Target, a tail assembly chaperone from Caudoviricetes sp. (possibly one domain of it): MQKIKINATSIGREKPVVLPVTVANVKKTLEFQAKQYNDGKKLEKYFQDGQADTSDVDFLLDNNLVMANQLDNIVKYITDVLELTDEEVEKLNNASTNDVYTLSSEISSKFINPSGEEVEEGGTPSKPQQSINEH

Starting nanobody: QVQLQESGGGLVQAGGSLRLSCAASGNIFGILHMGWYRQAPGKEREFVAGIRHLKTKYADSVKGRFTISRDNAKNTVYLQMNSLKPEDTAVYYCAAYDMFDVETYWGQGTQVTVSS

Co-folded model of the target and the binder:
């Protein structure tokens, strides 16, 4: 089974978390990405030629609501995929937004494009084996 | 903070092609969309092309000639510029809107010169 490794030190996991690339995990990831896209899409109405009036109160309120909902979806996604304990969820909710986004981005990108098989095209073998030895 | 670095500008004859790149770094995870703008001497900066996820938008003056794309693995946005005209001569700026700062960040710009 192809596997990925996740660095989750931001929530207190000192060793890389090894996750199988299953249909369930890929599906959760695709659904998560769709939710993030659809939330960001709600801001489209405010942009003219790539710019929004950042003094527009309606824009500012919707920007905050979209960001809050995206963060909520990120926490739920990480919790579900990593099977976080209540204590770890608490750490995640107290982490910086940058750390939360970075962790979700690492998990989601690795399920969509698992690294250990990205060879130079040559037909190098190898579906990744599960490995604890991570750099 | 988001930093943007453009590259790929230069001098090209009319009808030619250039590919601009914009690499994003820093706290990039709040970036909602990225785009390209240009400013010719004596004119206001104008929108050229934008990309958010898979959705693209183009100024009418460049439709069919320019293509914006993104490589998420490299956090880089590209502008492929074909069938260049002298009117495309400008400094091209990369821009990114960041939801956290509620602010647009700009690169320093790259010169594109199209000789007739």
């Amino acid at each position: 089974m192809q596997k990925i490794k996740i660095n989750a030190t931001s929530i207190g996991r000192e060793k890389p978390v090894v996750l199988p690339v299953t249909v369930a995990n890929v599906k959760k990831t695709l659904e998560f990405q769709a939710k993030q896209y659809n939330d960001g899409k709600k801001l489209e109405k405010y942009f003219q030629d790539g710019q929004a009036d950042t003094s527009d109160v309606d824009f500012l309120l919707d920007n905050n609501l979209v960001m809050a909902n995206q963060l909520d979806n990120i926490v739920k996604y990480i919790t579900d995929v990593l099977e976080l304990t209540d204590e770890e969820v608490e750490k995640l909710n107290n982490a910086s937004t940058n750390d939360v986004y970075t962790l979700s981005s690492e998990i989601s990108s690795k399920f969509i494009n698992p690294s250990g098989e990205e060879v130079e095209e040559g037909g190098t073998p190898s579906k990744p084996q599960q490995s604890i030895n991570e750099h | 903070q988001v930093q943007l670095q453009e590259s790929g500008g230069g001098l090209v004859q009319a009808g030619g092609s250039l590919r601009l790149s914009c690499a994003a770094s820093g706290n990039i995870f709040g970036i909602l969309h990225m785009g390209w703008y240009r400013q010719a001497p004596g004119k206001e900066r104008e929108f050229v092309a934008g990309i958010r996820h898979l959705k693209t938008k183009y100024a009418d003056s460049v439709k069919g000639r320019f293509t914006i794309s993104r490589d998420n693995a490299k956090n880089t946005v590209y502008l492929q510029m074909n069938s260049l005209k002298p009117e495309d001569t400008a400094v091209y700026y990369c821009a990114a809107y960041d939801m956290f700062d509620v602010e647009t960040y700009w690169g320093q710009g790259t010169q594109v010169t199209v000789s007739s």

The site is mostly helical. CDR3 lies against a hydrophobic stretch including target F59, V66 and M67, CDR2 forms salt bridges with target E44 and D49, and CDR1 reaches from target F47 to Y101. Numbering is sequential along each chain, not an antibody scheme, and residues are the nanobody's unless marked as the target's. All structures and changes in binding are predictions, and nothing here is measured.

## Variant 1

H53R with V102T ranks far worse than the start. H53 rests on target Y37 and V102 on target T54, but the variant cannot be placed reliably, so the responsible change is unknown.

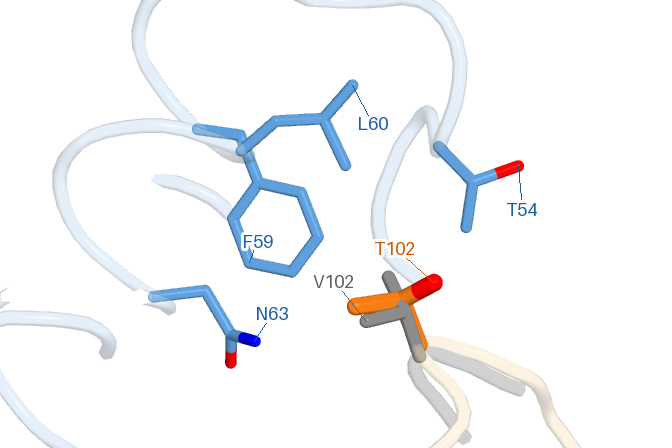
V102T near target T54 and F59, with the old side chain gray, the new one orange and target residues blue. Throughout, dashed lines are the polar contacts of just the one model drawn; the text counts only contacts that most of the models share.

## Variant 2

H33W, H53Q and F100L together rank better and become the running best. The larger ring of W33 keeps target F47 and G50 and adds a hydrogen bond to the latter's backbone. Q53 stays on target Y37, while L100 retains only target M67. The pose shifts, bringing F29 onto target M67 and L71. Better hydrophobic burial may contribute, though no change is tested alone.

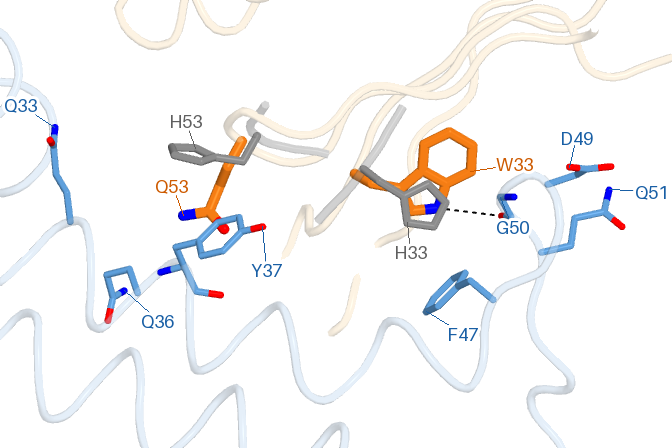
H53Q and H33W with target Y37, F47 and G50.

## Variant 3

I28K plus Y97R is predicted to be very harmful. I28 lies on target Y101, and Y97 touches target F47 and F59 while hydrogen-bonding to N63. No dependable pose emerges, perhaps because charges suit these aromatic surfaces poorly.

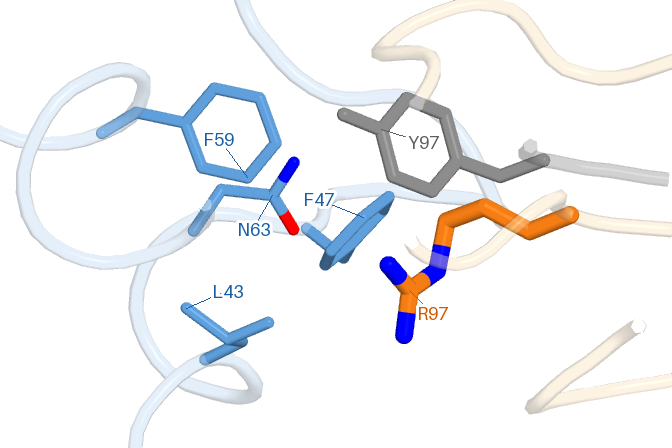
Y97R among target L43, F47, F59 and N63.

## Variant 4

With F29L, R52I and M99V, the design ranks far worse. The changes remove a ring from target L71 and Y101, a salt bridge to target E44, and a long side chain from target L43 and N63. The resulting structure is too uncertain to show which matters.

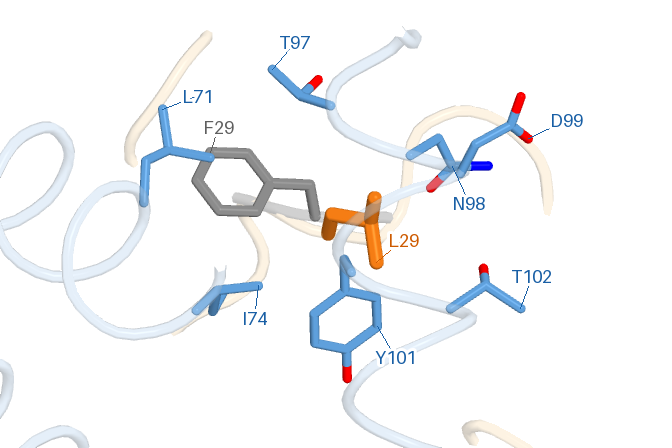
F29L overlaid on the earlier pose, near target L71, T97 and Y101.

## Variant 5

W33L, K55N and M99N also rank far worse. W33 loses the ring that covers target F47 and G50, K55 loses the charge that pairs with target E44, and M99 turns polar beside target L43. Any could be costly, and there is no trustworthy pose to separate them.

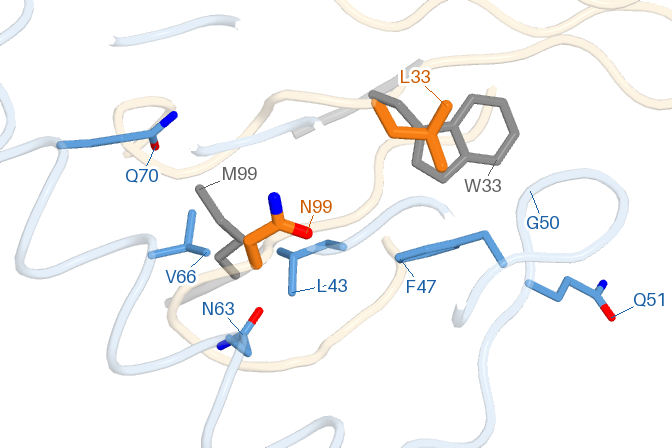
M99N and W33L overlaid on the earlier pose, near target L43, F47, G50 and N63.

## Variant 6

The prediction for L32K with Q53N is strongly harmful. L32 sits against target G40, L43 and F47, whereas K32 leaves them for target M67 and a hydrogen bond to Q70. N53 gains a bond to the backbone of target Y37, but the new bonds apparently do not compensate for displaced packing.

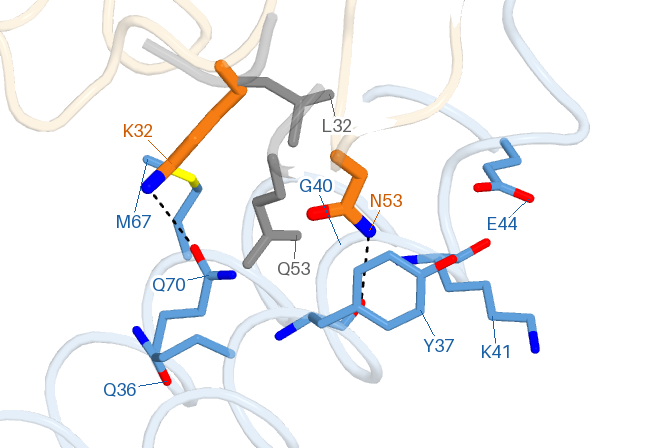
Q53N and L32K with target Y37, G40, M67 and Q70.

## Variant 7

L32N and R52L are predicted to be helpful, and both carry forward. N32 trades hydrophobic packing for a hydrogen bond to the backbone of target G40. L52 gives up the salt bridge to target E44 and lies along target Y37, G40 and K41. In the shifted pose, the F29 backbone bonds to target N98. Neither the leucine at 32 nor the arginine at 52 appears essential.

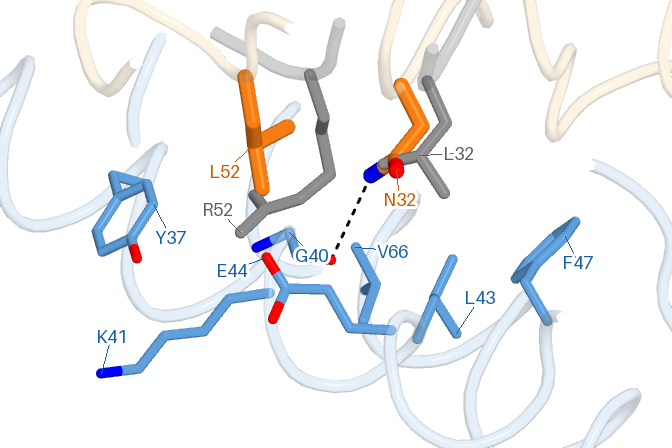
R52L and L32N with target Y37, G40, K41 and E44.

## Variant 8

F29L with N32P ranks worse, and the nanobody adopts a different pose. L29 leaves target M67, L71 and T97, keeping Y101 and reaching S104 and S105. P32 only grazes target L43. Proline cannot donate the hydrogen bond that N32 makes, and may also constrain the loop.

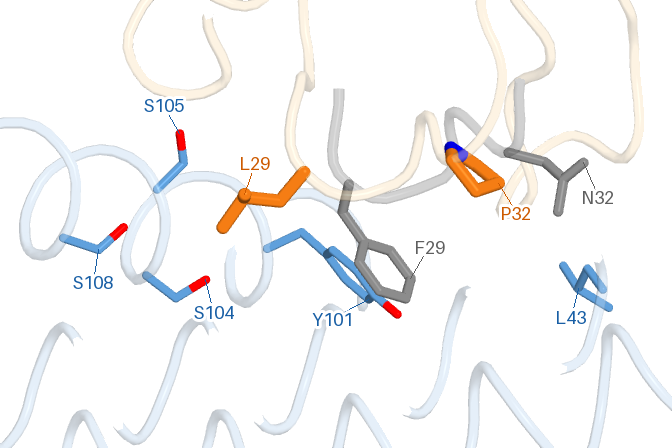
F29L and N32P near target L43, Y101 and S105, with the old nanobody overlaid on the new pose.

## Variant 9

Pairing F29Y with Y97A ranks far worse and yields no reliable complex. One change adds a hydroxyl near hydrophobic target M67 and L71. The other strips the ring from target L43, F47 and F59, along with its bond to N63. Either could explain the loss.

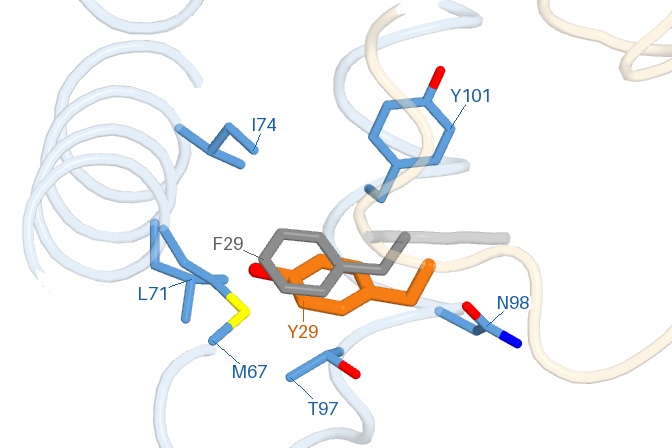
F29Y overlaid on the earlier pose, near target M67, L71 and Y101.

## Variant 10

G26I and L100I are predicted to do considerable harm. I100 extends its reach from target M67 to T97 and Y101, but the backbone bonds from positions 26 and 28 to target N98 disappear, and F29 leaves target M67. CDR1 may need glycine's flexibility at 26.

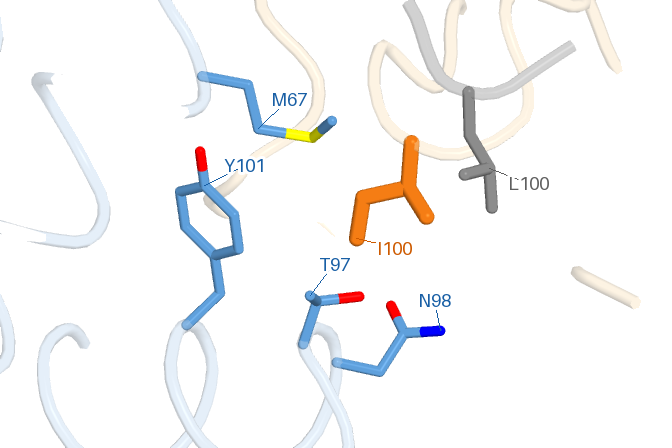
L100I with target M67, T97 and Y101.

## Variant 11

F29I with K57N ranks better, giving a new running best. I29 keeps target L71, T97 and Y101 and reaches I74, suggesting that its compact, branched shape fits this hydrophobic patch. N57 exchanges a salt bridge with target E44 for contact with target Q48. As the pose shifts, N27 bonds to target T97, G26 and I28 lose their bonds to target N98, and L52 settles on target L43, E44 and F47. Credit belongs to the pair.

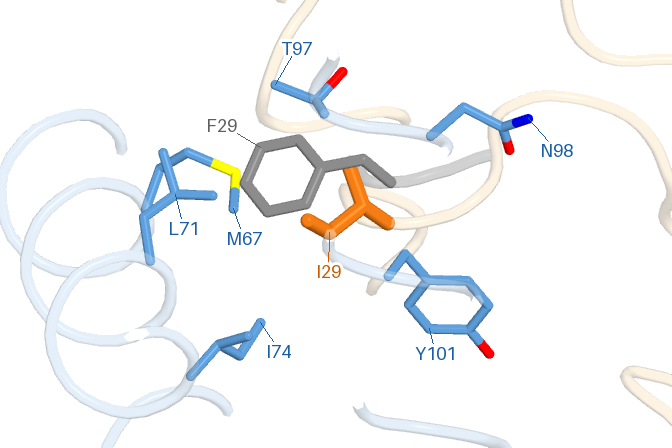
F29I among target L71, I74, T97 and Y101.

## Variant 12

The combination of K55N and M99L ranks worse. N55 still touches target E44. L99 keeps its backbone bond to target N63 but loses methionine's packing against target L43, V66 and M67. A long, unbranched side chain may span these residues better.

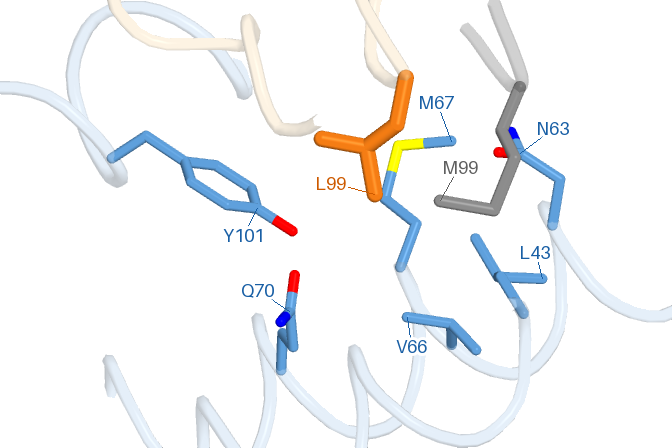
M99L near target L43, N63, V66 and M67.

## Variant 13

L52I, Y97D and V102L are predicted to be very harmful. I52 keeps leucine's contacts, and L102 moves from target T54 to F59. D97 abandons target F47, F59 and N63 for a hydrogen bond to target Q51, making the lost ring a likely cause.

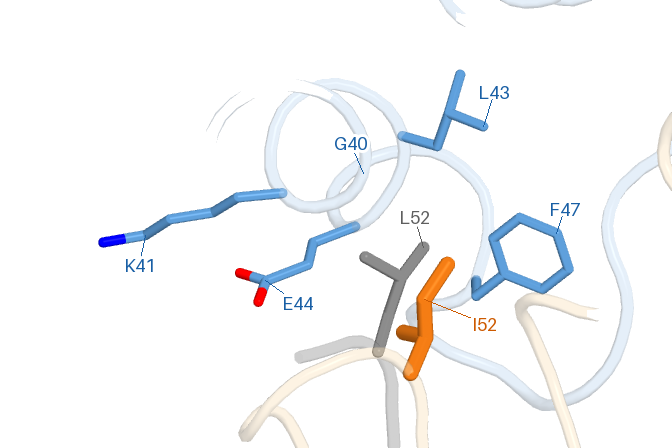
L52I beside target L43, E44 and F47.

## Variant 14

I28T with I29F ranks worse. T28 loses target Y101 and finds no stable partner. The restored F29 lies on target Y101, T102 and S105, away from L71 and I74, and a new backbone bond to target H135 apparently does not make up the difference.

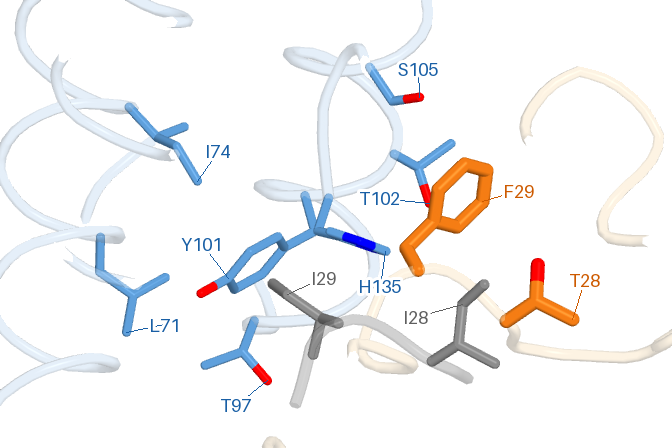
I29F and I28T near target L71, Y101, S105 and H135.

## Variant 15

Combining N27G, G30R and L52A ranks far worse. G27 loses the bond to target T97, and the small A52 keeps target E44 but not L43 or F47. R30, where glycine only brushes target M67, lands on target Y101, while I28 leaves that residue and I29 leaves target L71 and I74. Packing thus thins in both CDR1 and CDR2.

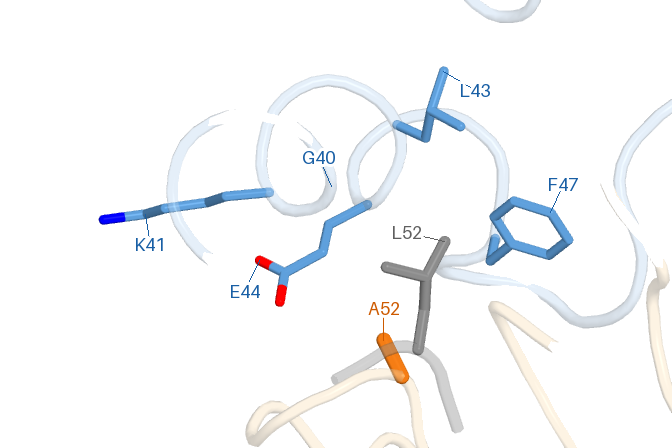
L52A near target L43, E44 and F47.

## Variant 16

G26L plus N32R is predicted to be strongly harmful. Both old residues make only faint contact, and their replacements add little: L26 has no lasting partner, and R32 skims target Q70 and Y101. The cost may be indirect, as N27 and I28 come away from target T97, N98 and Y101.

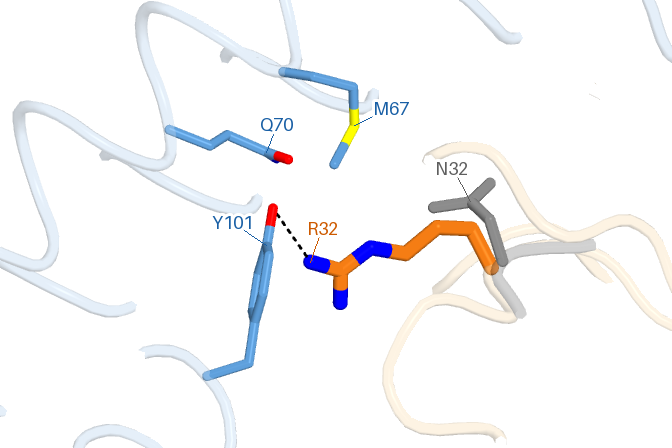
N32R near target M67, Q70 and Y101, with the old nanobody overlaid on the new pose.

## Variant 17

N27Y, N32D and Y97F rank worse. Neither Y27 nor D32 holds a target contact, so the bond to target T97 goes, and I29 slips off target L71 and I74. F97 keeps target F47 and F59 but lacks the hydroxyl to bond with target N63.

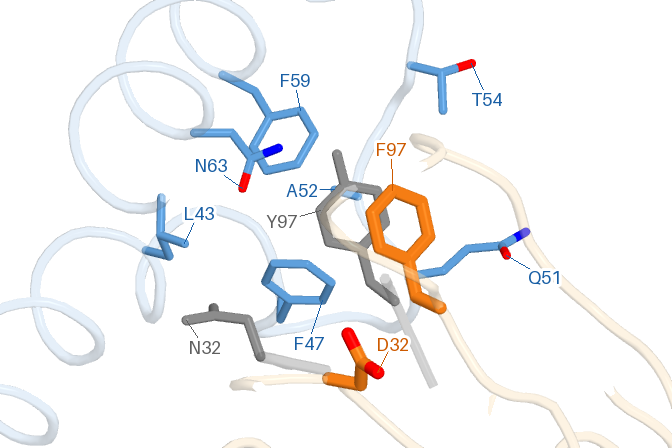
Y97F and N32D with target L43, F47, F59 and N63.

## What the predictions favor

The best design overall is variant 11, carrying F29I, L32N, H33W, R52L, H53Q, K57N and F100L. It ranks far better than the start, and its modelled interface is confident.

Final sequence: QVQLQESGGGLVQAGGSLRLSCAASGNIIGINWMGWYRQAPGKEREFVAGILQLKTNYADSVKGRFTISRDNAKNTVYLQMNSLKPEDTAVYYCAAYDMLDVETYWGQGTQVTVSS

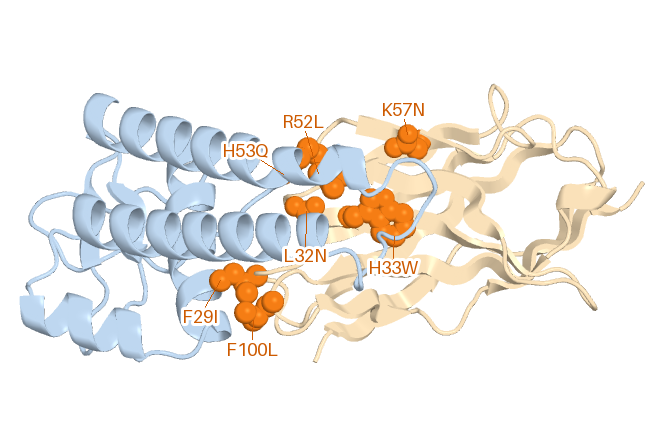
The final complex, with the target pale blue, the nanobody pale orange and side chains that differ from the start as orange spheres.

The predictions favor hydrophobic packing supported by uncharged hydrogen bonds, although changes always come in groups, so each position's preference is an inference. In CDR3, Y97 supplies a ring for target F47 and F59 and a hydroxyl for N63, while flexible M99 spans target L43, V66 and M67. Every variant replacing either ranks lower. In CDR1, isoleucines at 28 and 29 cover target Y101, with I29 reaching L71 and I74, and polar N27 bonds to target T97. The large W33 ring and aliphatic L52 both lie against target F47. Small, neutral asparagine suits 32, and the salt bridges from 52 and 57 appear dispensable.

The changes to avoid are bulk at G26, charge or proline at 32, positive charge at 28 or 30, alanine at 52, and anything that pulls CDR1 off target L71, I74 and Y101.